The binder covered a surface of an SH3 domain-containing protein from Pseudomonas where strands and adjoining loops presented aromatic and other nonpolar side chains beside a run of acidic residues.

Target sequence: MTRIVCGLFALLGWPWPAFAEDCAALDARAKAANWHNPWIGEVAGQDRAHFHSAPSAACRIHGKFIIPGDRVSIYSEYDGWSQIMYLAGDEEDAGVWVRSERLRVISRPDEGPRL

Starting sequence of the 63-residue helical minibinder: QERKQFYVQLMFMLFNEYQKKGMSKEMFLELANYIIKEAGKLSKKLAKRFEELKEDRLKIVNQ

Computed backbone of the complex, before any changes:
Amino acid sequence: MTRIVCGLFALLGWPWPAFAEDCAALDARAKAANWHNPWIGEVAGQDRAHFHSAPSAACRIHGKFIIPGDRVSIYSEYDGWSQIMYLAGDEEDAGVWVRSERLRVISRPDEGPRL
Amino acid sequence: QERKQFYVQLMFMLFNEYQKKGMSKEMFLELANYIIKEAGKLSKKLAKRFEELKEDRLKIVNQ
């Protein structure tokens, strides 16, 4: 038995990060579950609120976040996570997830635009 | 940001009307595509997201 090199090749059976593929599958399932009309939310607390590609702590998108006071549109809920549109910056993102506890709902506009 | 939020609300109103069968598929697509075009003048990412939401809603209503 060679010391180690053959063992590494046996472990190369997963060329893809498992959590990345799990995140895409989770996102697809979660985003259809609990759609609602958009709420306006505001980031609460004192720390950055990190974007996630799916409703799981394991799916954090590195370097993507919003800060307290930032406003978002919230349109889906899944298992303590909210799916949002962040519209204010150059880092506009839609279809990303943030922990629901990090958002305070500040408005639930009517279903139709009255403005 | 207020203008973008306005298009978000308008887009979801349109989704609800189509889901309630208050308009034809042809009318829905015409209005949705117009809103997407106008939103795209403000943000290409927003327009891309609206396109995805439109396709998701079409699947739900057509089931």

All structures and outcomes below were computed predictions, not measurements, and real binding may differ. Each candidate was made from, and compared with, the best design up to that point, termed the reference. All replacements were in the binder.

## Candidate 1: K45R

Binder K45, in helix 3, lay against target E92 and hydrogen-bonded to its backbone, close to the like charge of target K64. The K45R variant probably bound the target better, according to the prediction, and became the reference.

R45 kept these contacts, reached target E91 and formed a salt bridge with D93, while binder R49 gained a hydrogen bond to the E92 backbone. The broad guanidinium group plausibly engaged this acidic stretch more fully than the lysine amine had.

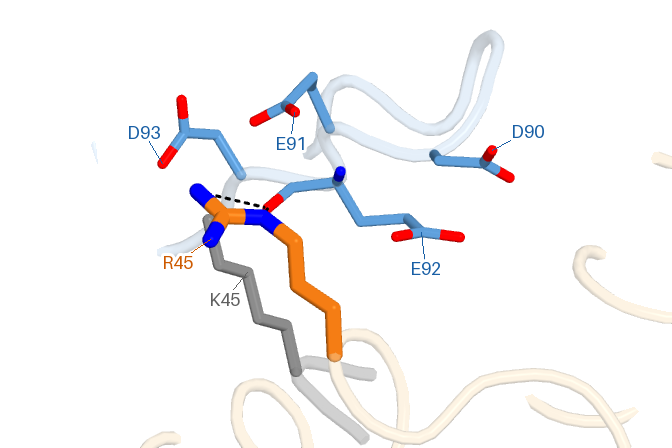
K45R beside target D90, E91, E92 and D93, with the old side chain in gray, the new one in orange and target residues in blue. Throughout, dashed lines are the polar contacts of just the one model drawn; some don't hold up in repeat predictions, and the text doesn't count them.

## Candidate 2: F15L

Binder F15, in helix 1, rested on target W35. Following F15L, the target was expected to be bound less well than by the reference, which was retained.

L15 still touched W35, but binder K4 lost its contacts with target L87, among other shifts. The smaller aliphatic side chain may have seated the helix differently.

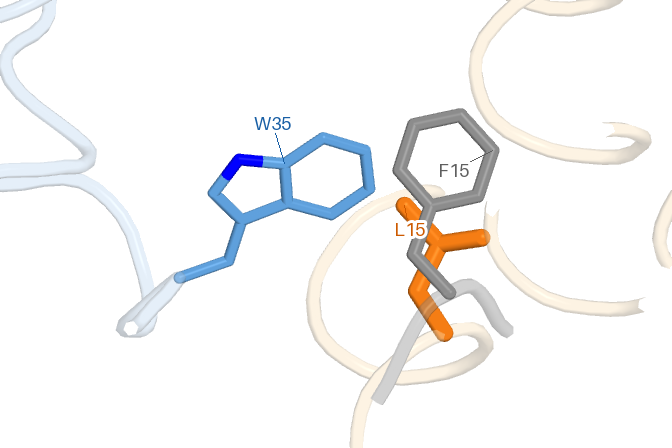
F15L next to target W35.

## Candidate 3: V8K

Binder V8, in helix 1, sat among target P38, M85 and L87. Relative to the reference, V8K was far weaker in predicted binding and was discarded.

The complex could not be modelled reliably. A long, charged side chain was presumably costly to bury in this compact nonpolar site.

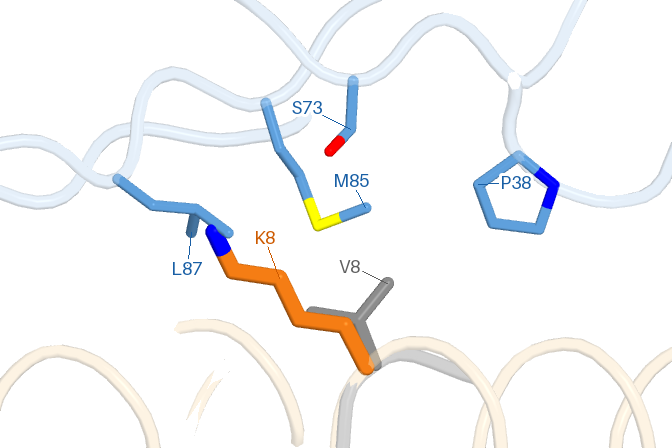
V8K superposed on the reference pose, with target P38, S73, M85 and L87.

## Candidate 4: Q5V and S43R

Binder Q5, in helix 1, hydrogen-bonded to target S73, and binder S43, in a loop, to target E92. Considered together, Q5V and S43R tended to worsen modelled binding greatly, and neither was kept.

No dependable arrangement of the two chains emerged. Valine cannot form a side-chain hydrogen bond, and arginine may have been too long to replace serine despite its complementary charge, but the two effects were not separated.

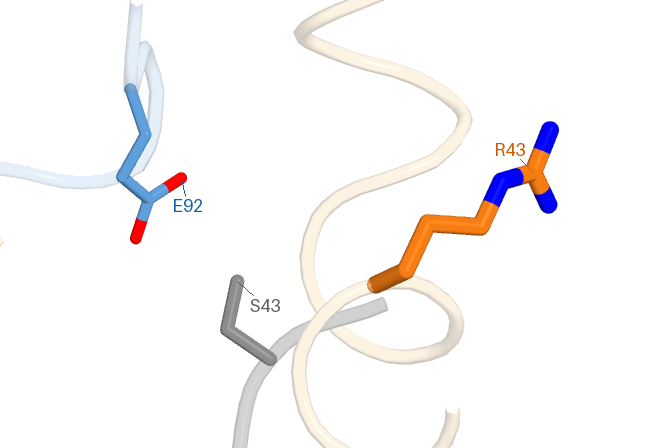
S43R superposed on the reference pose, near target E92.

## Candidate 5: L46K

Binder L46, in helix 3, lay against target E92. The computed verdict on L46K was greatly reduced binding, so leucine stayed.

The placement of the variant was uncertain. Although lysine could in principle pair with E92, the leucine may have supplied nonpolar packing, at the interface or within the binder, that a charged residue could not.

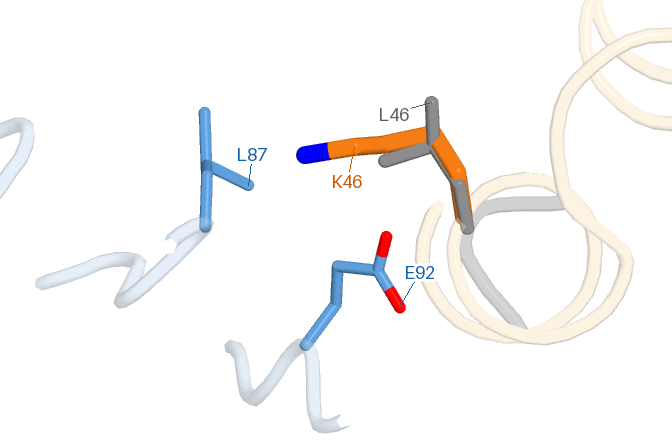
L46K overlaid on the reference pose, with target L87 and E92.

## Candidate 6: F12E and R49K

Binder F12, in helix 1, was nested among target W35, P38, Y75 and M85. Binder R49, in helix 3, hydrogen-bonded to the backbone of target E92, formed a salt bridge with D93 and touched A94. As a result of F12E and R49K, predicted affinity decreased sharply, and the pair was dropped.

The structure was too uncertain for contacts to be assigned. A carboxylate in the hydrophobic site was a likely liability, although R49K may have contributed.

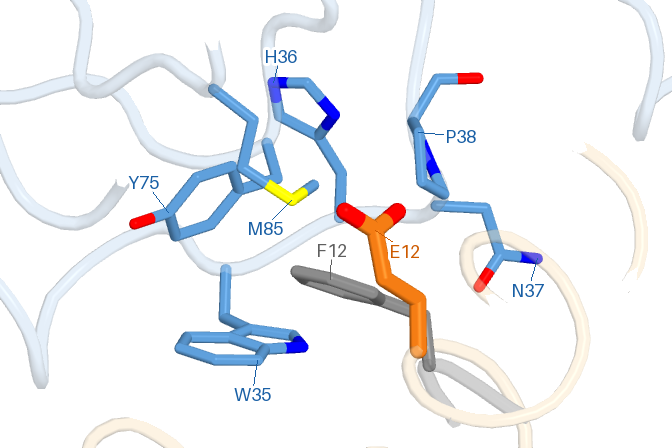
F12E overlaid on the reference pose, with target W35, P38, Y75 and M85.

## Candidate 7: F12V and R49N

The same two binder residues, facing the nonpolar cluster and the acidic stretch respectively, were both shortened. The F12V and R49N variant probably bound far worse, as modelled, and was not adopted.

V12 retained target W35, P38 and Y75 but no longer reached M85. N49 kept the contacts with target E92 and A94 but lacked the D93 salt bridge. Incomplete filling of the cluster was a plausible cause, though neither replacement was isolated.

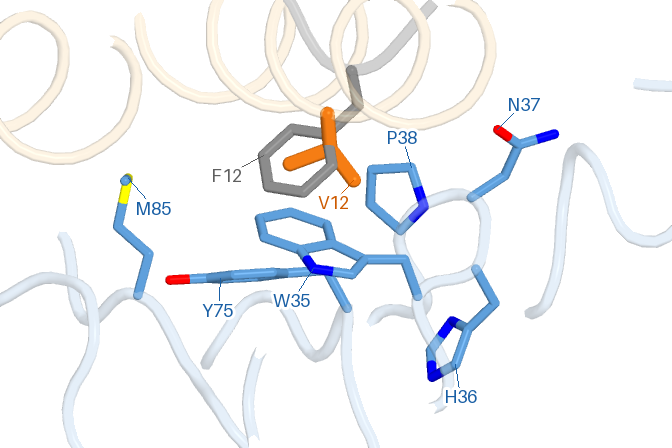
F12V among target W35, P38, Y75 and M85.

## Candidate 8: F12Y and I60S

Binder F12 occupied the cluster around target Y75, and binder I60, late in helix 3, touched target A32. Following F12Y and I60S, the target was predicted to be bound far less well than by the reference, which stood.

No reliable binding geometry was obtained. Burial of the tyrosine hydroxyl, loss of the isoleucine packing, or both could have been responsible.

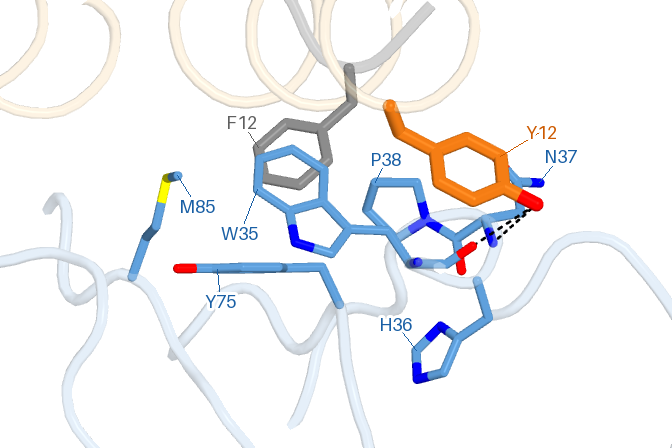
F12Y with target W35, P38, Y75 and M85.

## Candidate 9: F12M

Binder F12, in contact with target W35, P38, Y75 and M85, was here replaced alone. Against the reference, F12M was far weaker in computed binding and was rejected.

M12 missed target M85, while binder K4 lost its hold on target L87 and binder V8 on target P38. Because methionine is also hydrophobic, the result suggested that the site depended on the size and rigid shape of the phenyl ring.

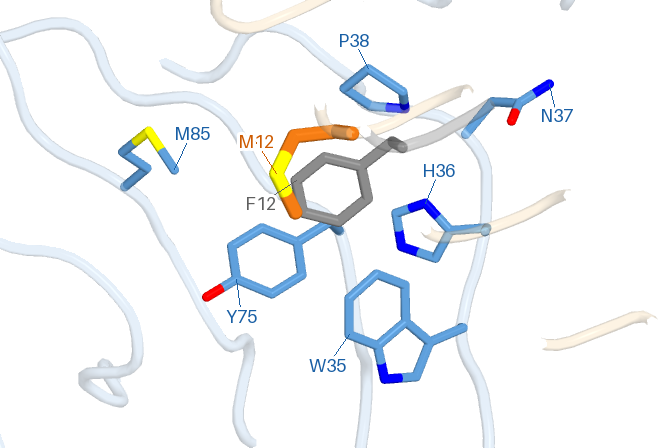
F12M among target W35, P38, Y75 and M85.

## Candidate 10: R49K and L53M

Binder R49 engaged target E92, D93 and A94, and binder L53, a turn further along helix 3, met target Y75 and A94. Taken together, R49K and L53M tended to worsen predicted binding and were set aside.

M53 touched target W35, Y75 and M85. K49, however, lost the arginine's contacts and lay near the like charge of target K31, whose salt bridge with binder D56 disappeared. These changes may have outweighed any benefit from methionine.

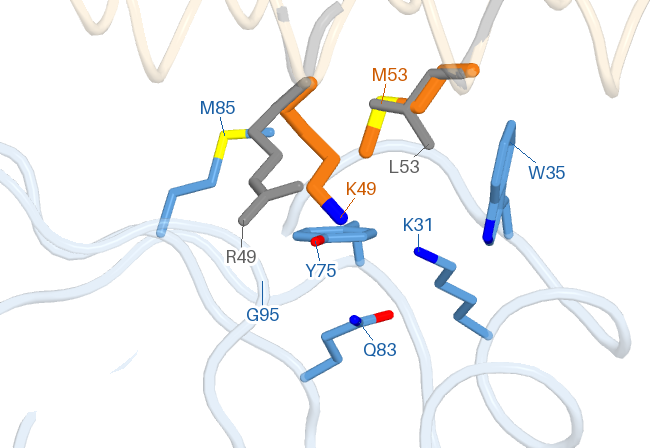
R49K and L53M near target K31, W35, Y75 and M85, with the old binder superposed on the new pose.

## Candidate 11: F15N

Binder F15, which lay on target W35, was exchanged for a small polar residue. The verdict on F15N was reduced binding in the prediction, and phenylalanine remained.

N15 made no persistent target contact, and binder L53 shifted from target Y75 to W35. As with F15L, a smaller side chain appeared to alter how the binder settled around the tryptophan.

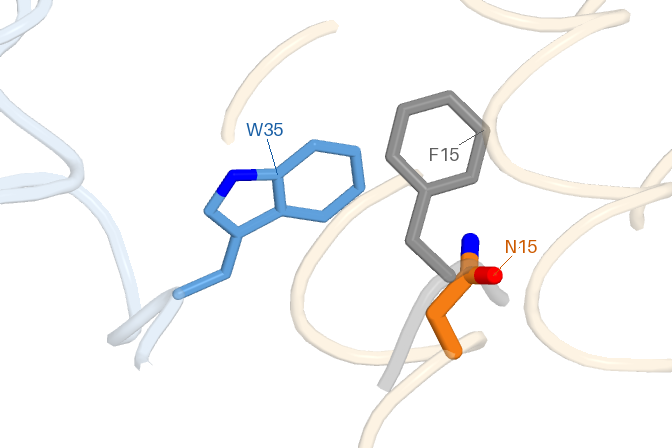
F15N next to target W35.

## Candidate 12: L53F

Binder L53 rested on target Y75 and A94. As a result of L53F, predicted affinity increased, and this candidate, which also carried K45R, became the reference.

F53 met target Y75 and M85, although binder F15 lost contact with target W35 and binder R49 with target A94. The larger, flat ring probably fitted the nonpolar face of the strands better than leucine.

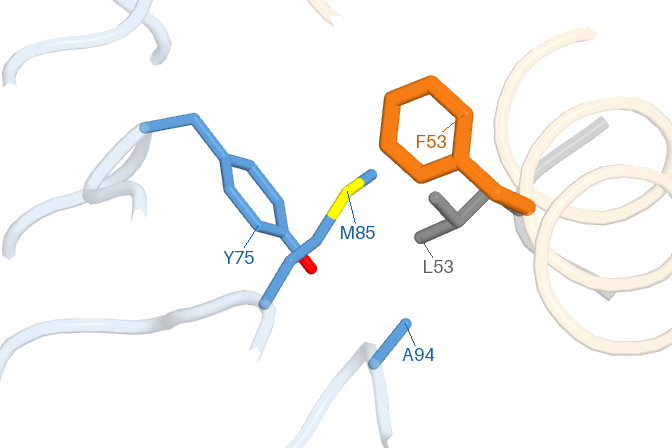
L53F with target Y75, M85 and A94.

## Candidate 13: M11F

Binder M11, in helix 1, had no consistent contact with the target. The M11F variant probably bound far worse, by the prediction, and was not carried forward.

F11 likewise made no lasting contact. Elsewhere, binder R49 lost its salt bridge with target D93 and regained A94. The contacts did not readily explain so large an effect; disturbed packing within the binder was one possibility.

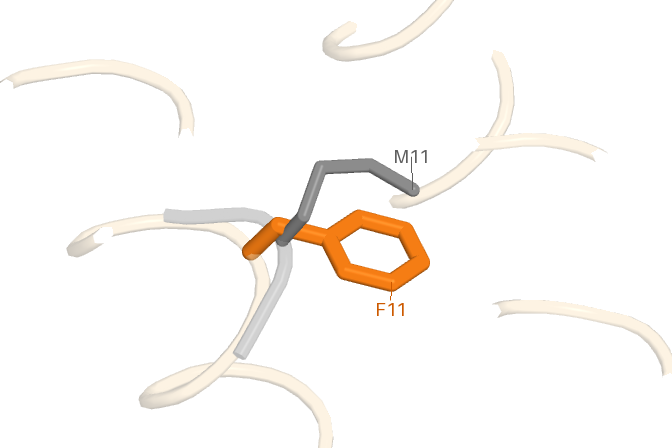
M11F, with no target residue near enough to be drawn.

## Candidate 14: Q9N

Binder Q9, in helix 1, touched target P109. Following Q9N, the target was expected to be bound about as well as by the reference, which was left unchanged.

The shorter N9 only grazed target P38, suggesting that the P109 contact had contributed little.

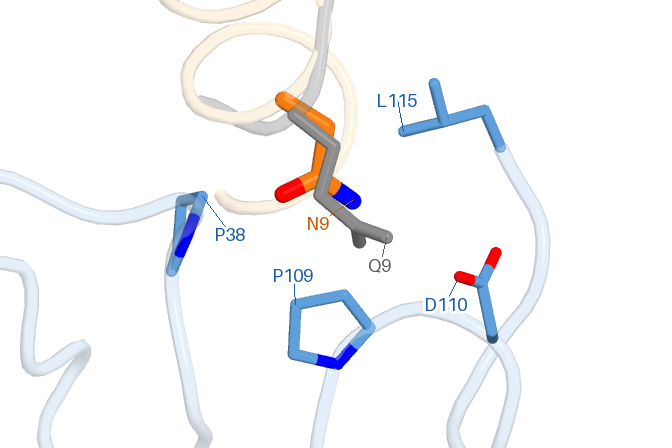
Q9N with target P38, P109, D110 and L115.

## Candidate 15: L46H and R49K

Binder L46 lay against target E92, while binder R49 hydrogen-bonded to the E92 backbone and paired with target D93. Compared with the reference, L46H with R49K was far weaker in modelled binding and was discarded.

H46 contacted target L87 and E92, and K49 preserved the D93 salt bridge. However, binder K4, V8 and R45 lost contacts with target G89, L87 and E91, respectively. Since other contacts were gained, these losses offered only a partial explanation.

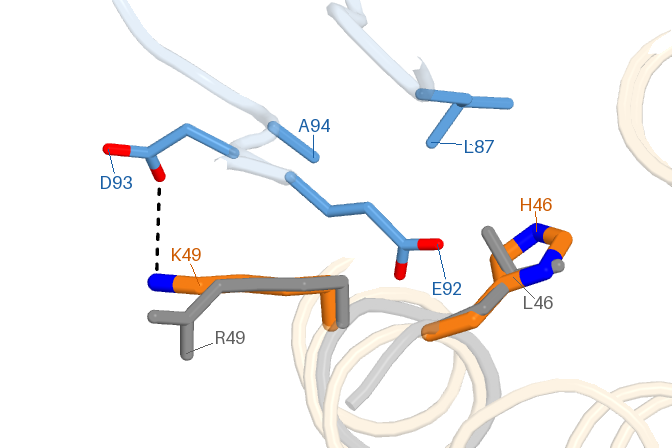
L46H and R49K beside target L87, E92, D93 and A94.

## Candidate 16: Q9G and L46D

Binder Q9 touched target P109, and binder L46 touched target E92. Considered as a pair, Q9G and L46D tended to worsen computed binding severely, and the reference was kept.

The binder could not be placed with confidence. Aspartate may have been repelled by the acidic stretch, and glycine may have destabilized helix 1.

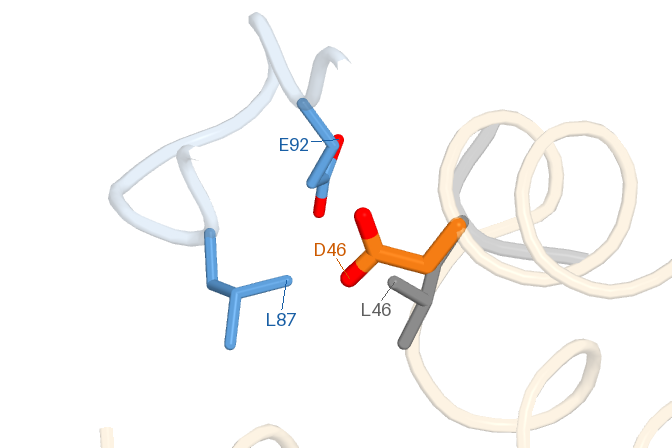
L46D superposed on the reference pose, with target L87 and E92.

## Candidate 17: M13P and R49I

Binder M13, in helix 1, had no stable target contact in the reference, whereas binder R49 bonded to the backbone of target E92 and paired with D93. The verdict on M13P with R49I was improved predicted binding, and both were adopted.

P13 touched target N37, and I49 lay along target E92, D93 and A94. Binder F12 and F15 regained target M85 and W35, respectively. Nonpolar packing apparently could stand in for the salt bridge, and proline was accommodated despite its tendency to disrupt helices. Neither replacement could be credited alone.

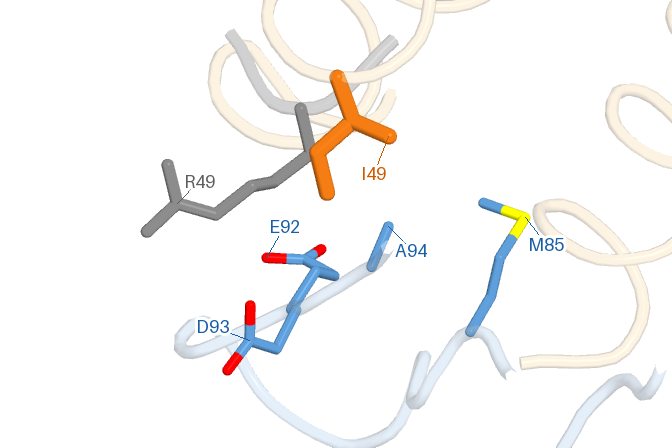
R49I with target M85, E92, D93 and A94.

## Final design and target preferences

Candidate 17, carrying M13P, K45R, R49I and L53F, was the best overall. It was predicted to bind far better than the starting design, with a confidently modelled interface.

Final sequence: QERKQFYVQLMFPLFNEYQKKGMSKEMFLELANYIIKEAGKLSKRLAKIFEEFKEDRLKIVNQ

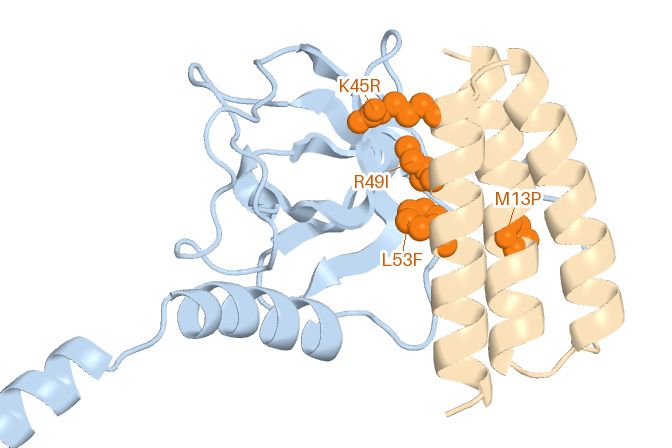
The final complex, with the target in pale blue, the binder in pale orange and side chains differing from the start as orange spheres.

The predictions favored a hydrophobic center over target W35, P38, Y75, M85 and L87. On the binder, this meant a compact nonpolar residue at position 8 and phenylalanine at 12, 15 and 53. Along target E91 to A94, they favored arginine at binder position 45, leucine at 46 and, together with P13, isoleucine at 49. Polar contacts lined the rim, linking binder K4 and S43 to target E92, binder Q5 to target S73 and binder D56 to target K31, although none was tested alone. A salt bridge to target D93 appeared dispensable, as the final design had none.

The predictions disfavored lysine at binder positions 8 and 46, smaller side chains at 15, phenylalanine at 11, and every candidate that replaced F12 or L46.